Student: How can a small protein hold a site that mixes greasy side chains, charged groups and an exposed strand edge? The target is a putative DNA repair protein from Pseudobdellovibrio exovorus.

Its sequence is: MSISPCASFYFLLLRHLFQKSNESFWVIYLDSALEFIAIQRMATGQPNFCLVKPQKIFKSALLLDAQALVLAHNHPSLNVQPTPADIRMTQQLIKKGHLLQLPILDHIIFTDKNYFSFKENNLI

The starting minibinder is: MKKLKISKEQAKKLVKVFEEYKDDEDDDEVEFFLLSENGDIQFLAILNKKDGKFWVYDILNKEEILLEELIQ

Predicted structure:
Amino acid sequence: MSISPCASFYFLLLRHLFQKSNESFWVIYLDSALEFIAIQRMATGQPNFCLVKPQKIFKSALLLDAQALVLAHNHPSLNVQPTPADIRMTQQLIKKGHLLQLPILDHIIFTDKNYFSFKENNLI
Amino acid sequence: MKKLKISKEQAKKLVKVFEEYKDDEDDDEVEFFLLSENGDIQFLAILNKKDGKFWVYDILNKEEILLEELIQ
């Protein structure tokens, strides 16, 4: 049974992966029914996304035959508001995903307590 | 008995991902979190670059098996 995911659904899964010490960037890979294939940690230990390589994201996506992606990362500061760098990188990933027919459905910034959804805030 | 939510075909694709990363000079560990049939994150699939094997760790039960055993 296929259910279109919403941000709160992803947050309930992601909150258990939260690490207070470092930022980590995560990708949720979804199949054609929007069911989970896997969640990959792409990078950790950086205050922004300068070390997240889009090539790795899309390499895994293509090899897994993913049909859609959800992006996520945690903020150790406990402030879930996106930075300008978060927004710029998300826009670039969306553009690249569009060219590869790999829509990015949302980007979730999370802590163990709360989240910010790009989709809920009209940034996607 | 281990009950992964992913299909056998999706698991085979995960093996392909690990094979492509196996020859990368990047030292980063390659790991994927997987769901149980209950929809919980319960499994961690890892490419162990020291032994070159693809392991699945059951986080709840503290058990390890080879990924290939789950594809059969």
């Amino acid at each position: 049974m296929s259910i279109s995911p919403c941000a709160s659904f992803y947050f309930l899964l992601l909150r258990h992966l939260f690490q207070k010490s470092n930022e980590s960037f995560w990708v949720i890979y979804l199949d054609s029914a929007l069911e989970f294939i896997a969640i990959q940690r792409m990078a950790t230990g950086q205050p922004n996304f300068c070390l997240v390589k889009p090539q790795k994201i899309f390499k895994s996506a293509l090899l897994l035959d993913a049909q859609a992606l959800v992006l996520a990362h945690n903020h150790p500061s406990l402030n879930v508001q996106p930075t300008p760098a978060d927004i710029r990188m998300t826009q670039q990933l969306i553009k690249k995903g569009h060219l590869l027919q790999l829509p990015i459905l949302d980007h979730i910034i999370f802590t163990d307590k709360n989240y910010f959804s790009f989709k809920e805030n009209n940034l996607i | 008995m281990k009950k992964l939510k992913i299909s056998k075909e999706q698991a085979k694709k995960l093996v392909k991902v690990f094979e492509e990363y196996k020859d990368d000079e990047d030292d980063d560990e390659v790991e994927f979190f997987l769901l149980s049939e209950n929809g919980d994150i319960q499994f961690l699939a890892i490419l162990n670059k020291k032994d070159g094997k693809f392991w699945v760790y059951d986080i709840l039960n503290k058990e390890e098996i080879l990924l290939e055993e789950l594809i059969q």

Tutor: It has to cover the nonpolar surface while giving polar groups partners to replace water. All structures and binding effects here are computed, not measured. Each candidate is compared with the template, the best design so far.

Student: Take E31I/L35F. On the binder's first strand, Glu31 forms a salt bridge with target Arg41, and Leu35 rests on target Phe36. What is the predicted effect on binding?

Tutor: Decline. Phe35 adds contact with target Leu13, but Ile31 only grazes Arg41. Losing the polar pairing may outweigh the extra packing.

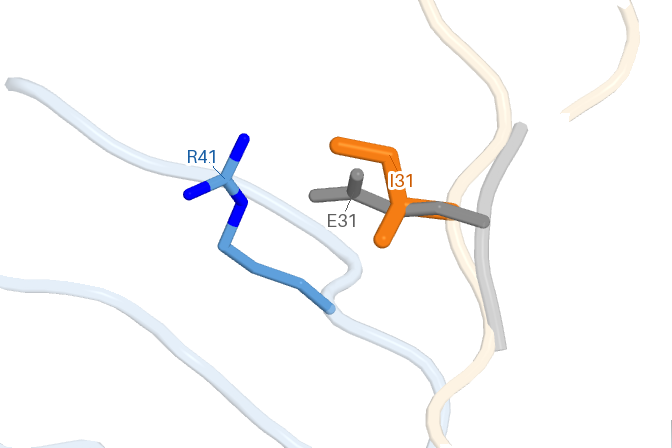
E31I beside target Arg41, with the old side chain gray, the new one orange and target residues blue. Throughout, dashed lines are the polar contacts of just the one model drawn; the description keeps to bonds found in a majority of the models.

Student: Summarise the prediction for Y21F/F33W. Tyr21, in the binder's first helix, hydrogen-bonds to target Ser60 and the Lys56 backbone, and touches Lys59. Binder Phe33 lies against target Leu17 and Trp26, pairing backbones with Ile39.

Tutor: Enhanced binding, and this becomes the template. Phe21 lies against target Lys56 and Lys59, Trp33 keeps Leu17 and the backbone pairing, and binder Glu20 gains a salt bridge to Lys59. The rings may suit these nonpolar surfaces better, lysine stems included, but neither earns separate credit.

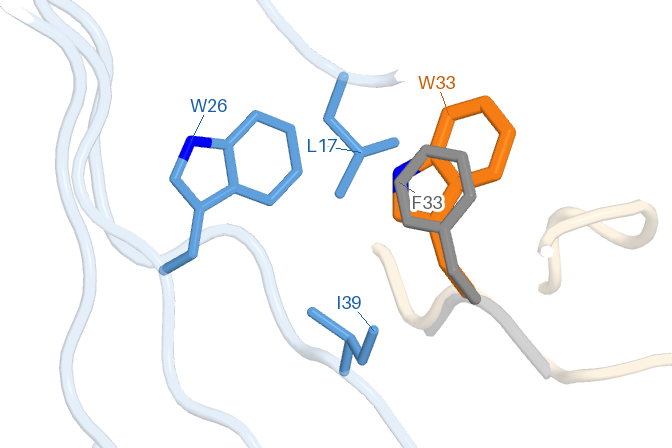
F33W with target Leu17, Trp26 and Ile39.

Student: The binder's strand residue Phe32 contacts target Tyr29, Ala38 and Gln40. Would F32Q be expected to lose grip?

Tutor: Yes, its grip would loosen greatly. Gln32 hydrogen-bonds to target Gln40 but leaves Tyr29 and Ala38. An amide seems a poor exchange for a broad hydrophobic ring.

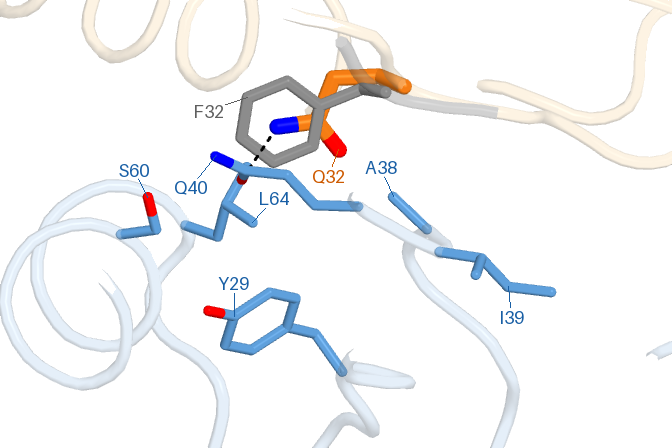
F32Q with target Tyr29, Ala38, Gln40 and neighbours.

Student: V17I/F32R changes that same ring and the binder's helical Val17, which touches target Leu63 and Leu64. A verdict on the forecast?

Tutor: Decline, and a steep one. No reliable bound arrangement emerges, so new contacts are unknown. Given F32Q, losing the ring is a plausible cause, and Ile17 cannot be judged alone.

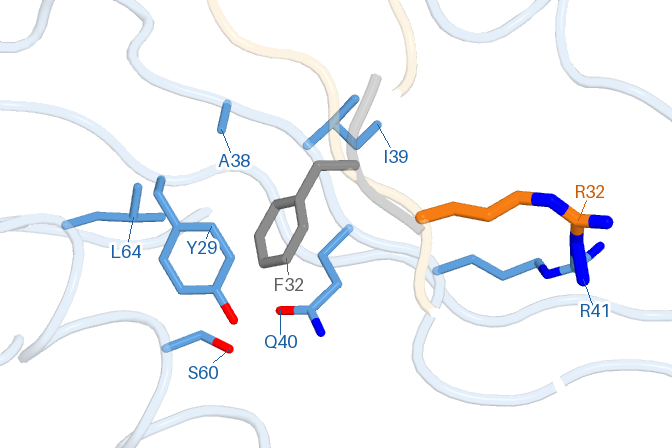
F32R with target Tyr29, Ala38, Gln40 and neighbours.

Student: What about K5R/K13M/E20A? Binder Lys5, in a loop, grazes target Glu35. On the binder's helix, Lys13 touches target Leu64 and pairs with Asp65, while Glu20 touches Leu63 and pairs with Lys59.

Tutor: Greatly reduced binding is predicted. Arg5 remains marginal, Met13 keeps only Leu64, and Ala20 hydrogen-bonds to Lys59 through its backbone. Both salt bridges disappear, which may explain it, though their effects are entangled.

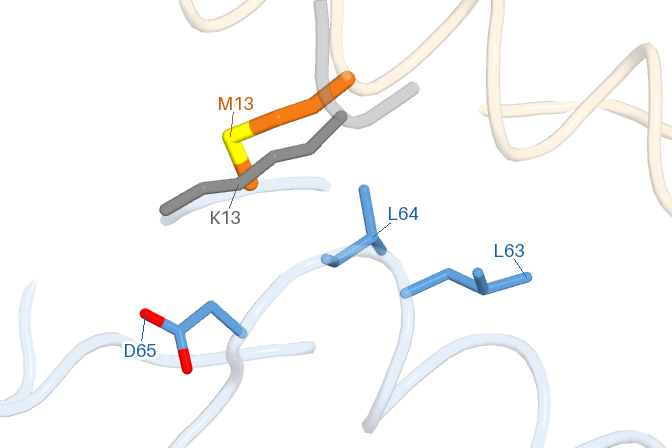
K13M with target Leu63, Leu64 and Asp65.

Student: Binder Glu31 holds target Arg41 by both backbone and side chain, and nearby binder Leu34 sits on target Ala38. Would the modelled grip weaken with E31S/L34M?

Tutor: Yes, sharply. Both new residues merely brush the target, and new salt bridges from binder Asp27 and Glu29 do not compensate. Serine is probably too short to engage Arg41, and methionine may fit the strand poorly.

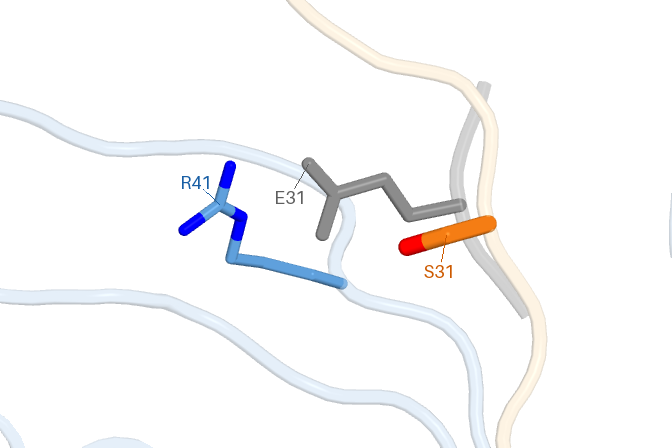
E31S beside target Arg41.

Student: Consider F21S/I41G. Binder Phe21 covers target Lys56 and Lys59, and binder Ile41, in a loop, meets target Leu13, Leu17 and Ile39. The prediction?

Tutor: Decline, a large one. Ser21 has no lasting contact, and Gly41 scarcely reaches target Leu13. Shrinking both side chains probably strips hydrophobic packing from separate parts of the interface.

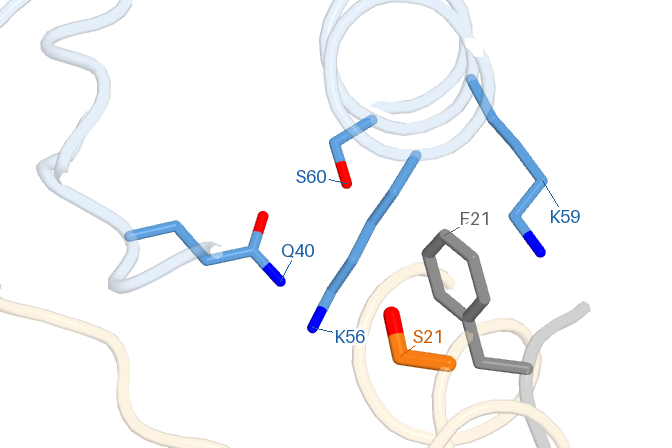
F21S with target Gln40, Lys56, Lys59 and Ser60.

Student: K5M replaces the binder lysine that just skims target Glu35. How would you sum up the computed result?

Tutor: Reduced binding. Met5 makes no persistent contact. A weak attraction to Glu35 may be lost, but the contacts do little to explain this.

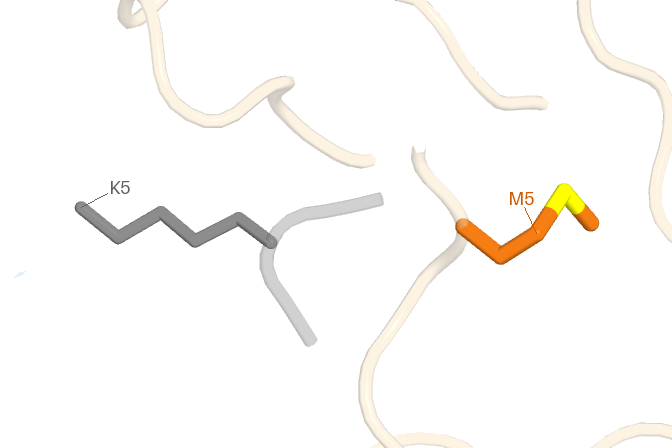
K5M, with the old binder laid onto the new pose and no target residue close enough to draw.

Student: Binder Glu20 leans on target Leu63 and Lys59, forming a salt bridge with the latter. Would E20S be predicted to lose grip?

Tutor: No, its grip would tighten, so it becomes the template. Ser20 nestles against Lys59, hydrogen-bonding through backbone and side chain, and binder Val17 gains target Ser60. A small polar residue may let the helix settle closer. Alanine lacks that hydroxyl, though its candidate also carried other substitutions.

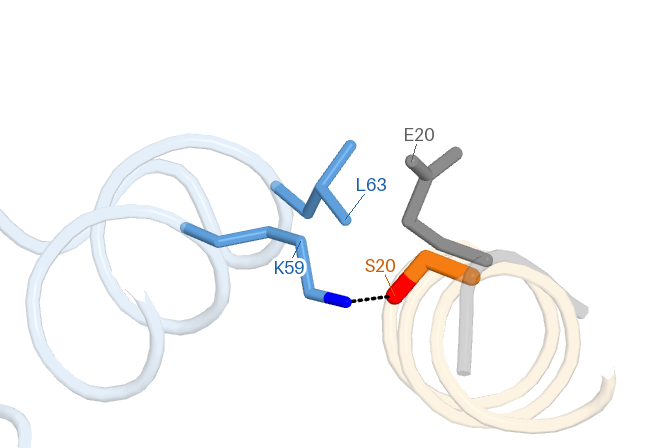
E20S with target Lys59 and Leu63.

Student: K13E reverses the charge of the binder lysine that touches target Leu64 and pairs with Asp65. A verdict on the expected effect?

Tutor: Decline, by a wide margin. Glu13 still touches Leu64 but places negative charge beside Asp65. Together with the methionine candidate, this suggests that packing is not enough and the positive charge matters.

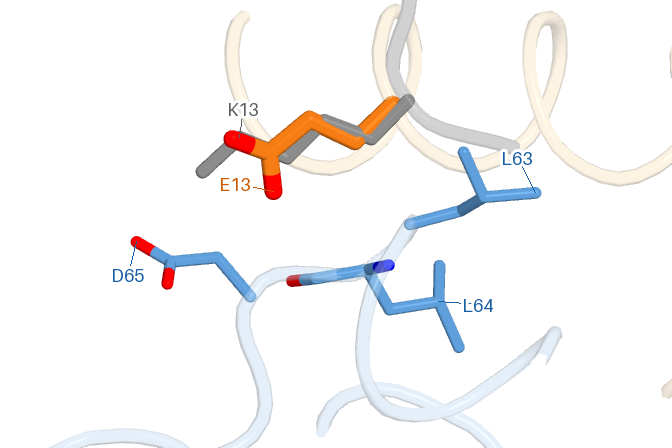
K13E with target Leu63, Leu64 and Asp65.

Student: Summarise the prediction for E31Y. The binder's glutamate has packing, a backbone hydrogen bond and a salt bridge with target Arg41.

Tutor: Much reduced binding. Tyr31 lies against Arg41 but keeps neither polar interaction, and binder Ser20 loses a hydrogen bond to target Lys59. The bulky ring may disturb the strand pairing.

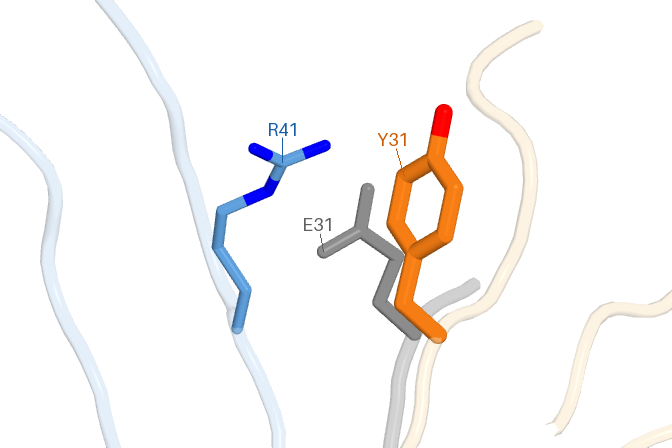
E31Y beside target Arg41.

Student: E31Q/E64Q changes that same partner of target Arg41, plus Glu64 on the binder's fourth strand, which has no stable target contact. Would the modelled grip slip?

Tutor: No, it stays about the same, and the template is unchanged. Gln31 keeps the packing and backbone bond, and its side chain hydrogen-bonds to Arg41. Gln64 stays out of contact. Position 31 therefore seems to need glutamate's shape and hydrogen bonding more than its charge.

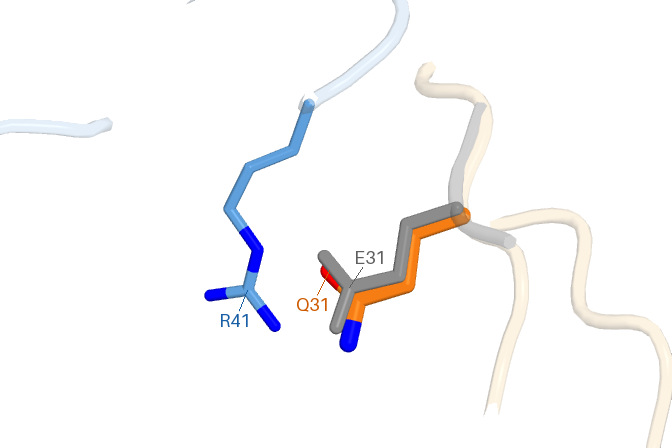
E31Q beside target Arg41.

Student: I41R replaces the binder isoleucine lying among target Leu13, Leu17 and Ile39. Your prediction?

Tutor: Decline, and a severe one. The binder's new arginine finds no settled contact. A charged group is costly to bury among these hydrocarbons, and the glycine candidate also points to a need for nonpolar bulk.

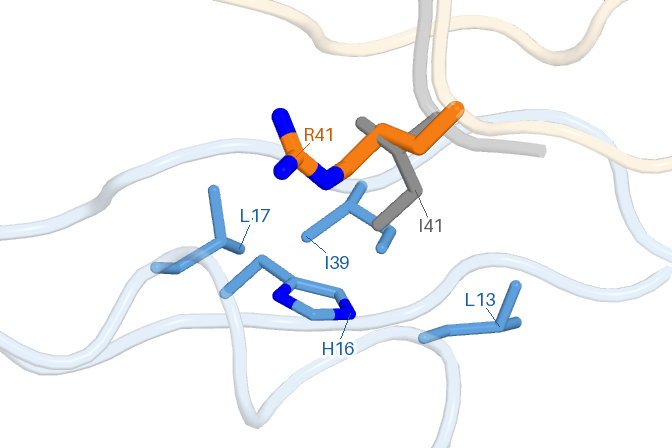
I41R with target Leu13, His16, Leu17 and Ile39.

Student: In L14I/L35M, the binder's helical Leu14 only brushes target Leu64, while its Leu35 rests on target Phe36. What is the computed consequence?

Tutor: Reduced binding. Ile14 remains peripheral, and Met35 adds target Leu13. However, binder Glu31 loses its backbone bond to target Arg41, and binder Ile41 trades target Leu17 for Phe36. The strand may shift unfavorably, though either substitution could be responsible.

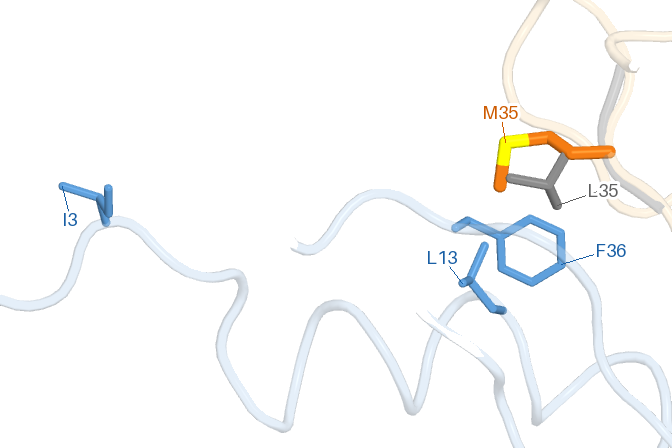
L35M with target Ile3, Leu13 and Phe36.

Student: Binder Phe32 now touches target Tyr29 and Gln40, and binder Leu34 touches target Ala38. Would F32Y/L34M be expected to lose grip?

Tutor: Yes, considerably, and the predicted pose is too uncertain to read contacts from. Tyrosine's hydroxyl may be unwelcome here, but L34M also appeared in an earlier poor candidate, so the cause is unresolved.

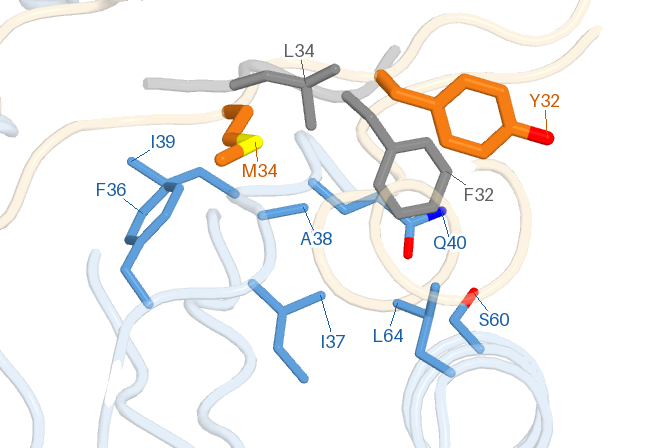
F32Y/L34M laid onto the earlier design's pose, with target Phe36, Ala38, Gln40 and neighbours.

Student: Take Q10L/E29G/I41L. The binder's helical Gln10 grazes target Ile37, its loop residue Glu29 forms a salt bridge with target Arg41, and its Ile41 meets target Leu13, Leu17 and Ile39. The prediction?

Tutor: Improvement, and all are carried forward. Leu10 lightly touches target Ile37 and Leu64, and Leu41 keeps the same hydrophobic partners. Gly29 makes backbone hydrogen bonds to target Gln40 and Arg41, while binder Asp28 gains packing against target Met42 and Lys56. Glycine's flexibility may let the loop extend the strand pairing, but its contribution is not isolated.

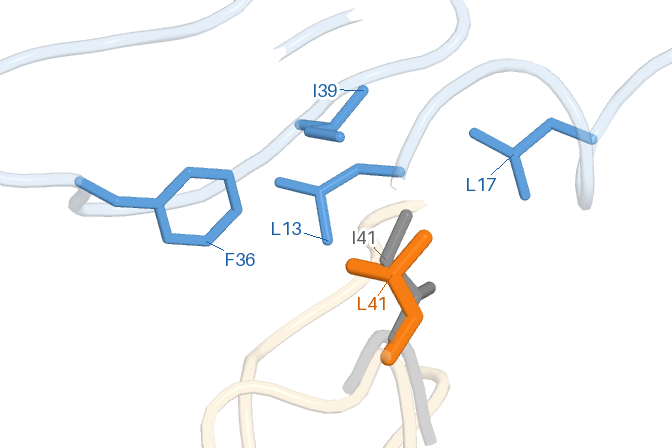
I41L with target Leu13, Leu17, Phe36 and Ile39.

Student: Which design comes out best overall?

Tutor: That one, carrying Q10L/E20S/Y21F/E29G/F33W/I41L. It is predicted to bind far better than the start, with a confidently modelled interface.

Its sequence is: MKKLKISKELAKKLVKVFESFKDDEDDDGVEFWLLSENGDLQFLAILNKKDGKFWVYDILNKEEILLEELIQ

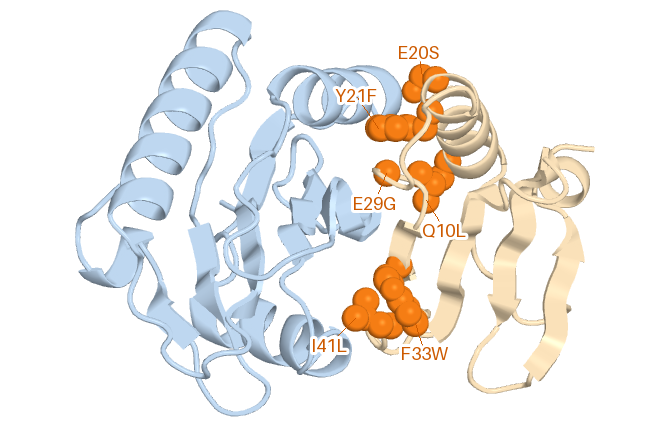
The whole final complex, with the target pale blue, the binder pale orange and side chains that differ from the start as orange spheres.

Student: So what does this target want from a binder?

Tutor: The predictions favor a strand that pairs with the backbone of target Ile39 and Arg41, flanked by hydrophobic packing. On the binder, that means Phe32 over target Tyr29, Ala38 and Gln40, an aromatic at 33 by target Leu17 and Trp26, and leucine or isoleucine at 41. Binder position 31 suits glutamate or glutamine facing target Arg41, and the best design has glycine at 29 and retains leucines at 34 and 35.

Along the binder's helix, they favor Lys13 opposite target Asp65, Val17 against the target's leucines, a small polar Ser20 by target Lys59, and Phe21 across the lysine stems. Binder aspartates at 24, 26 and 28 complement target Lys56.

They disfavor negative charge near target Asp65, polar replacements for binder Phe32, charge or lost bulk at binder position 41, and residues at 31 that give up hydrogen bonding to the target's arginine.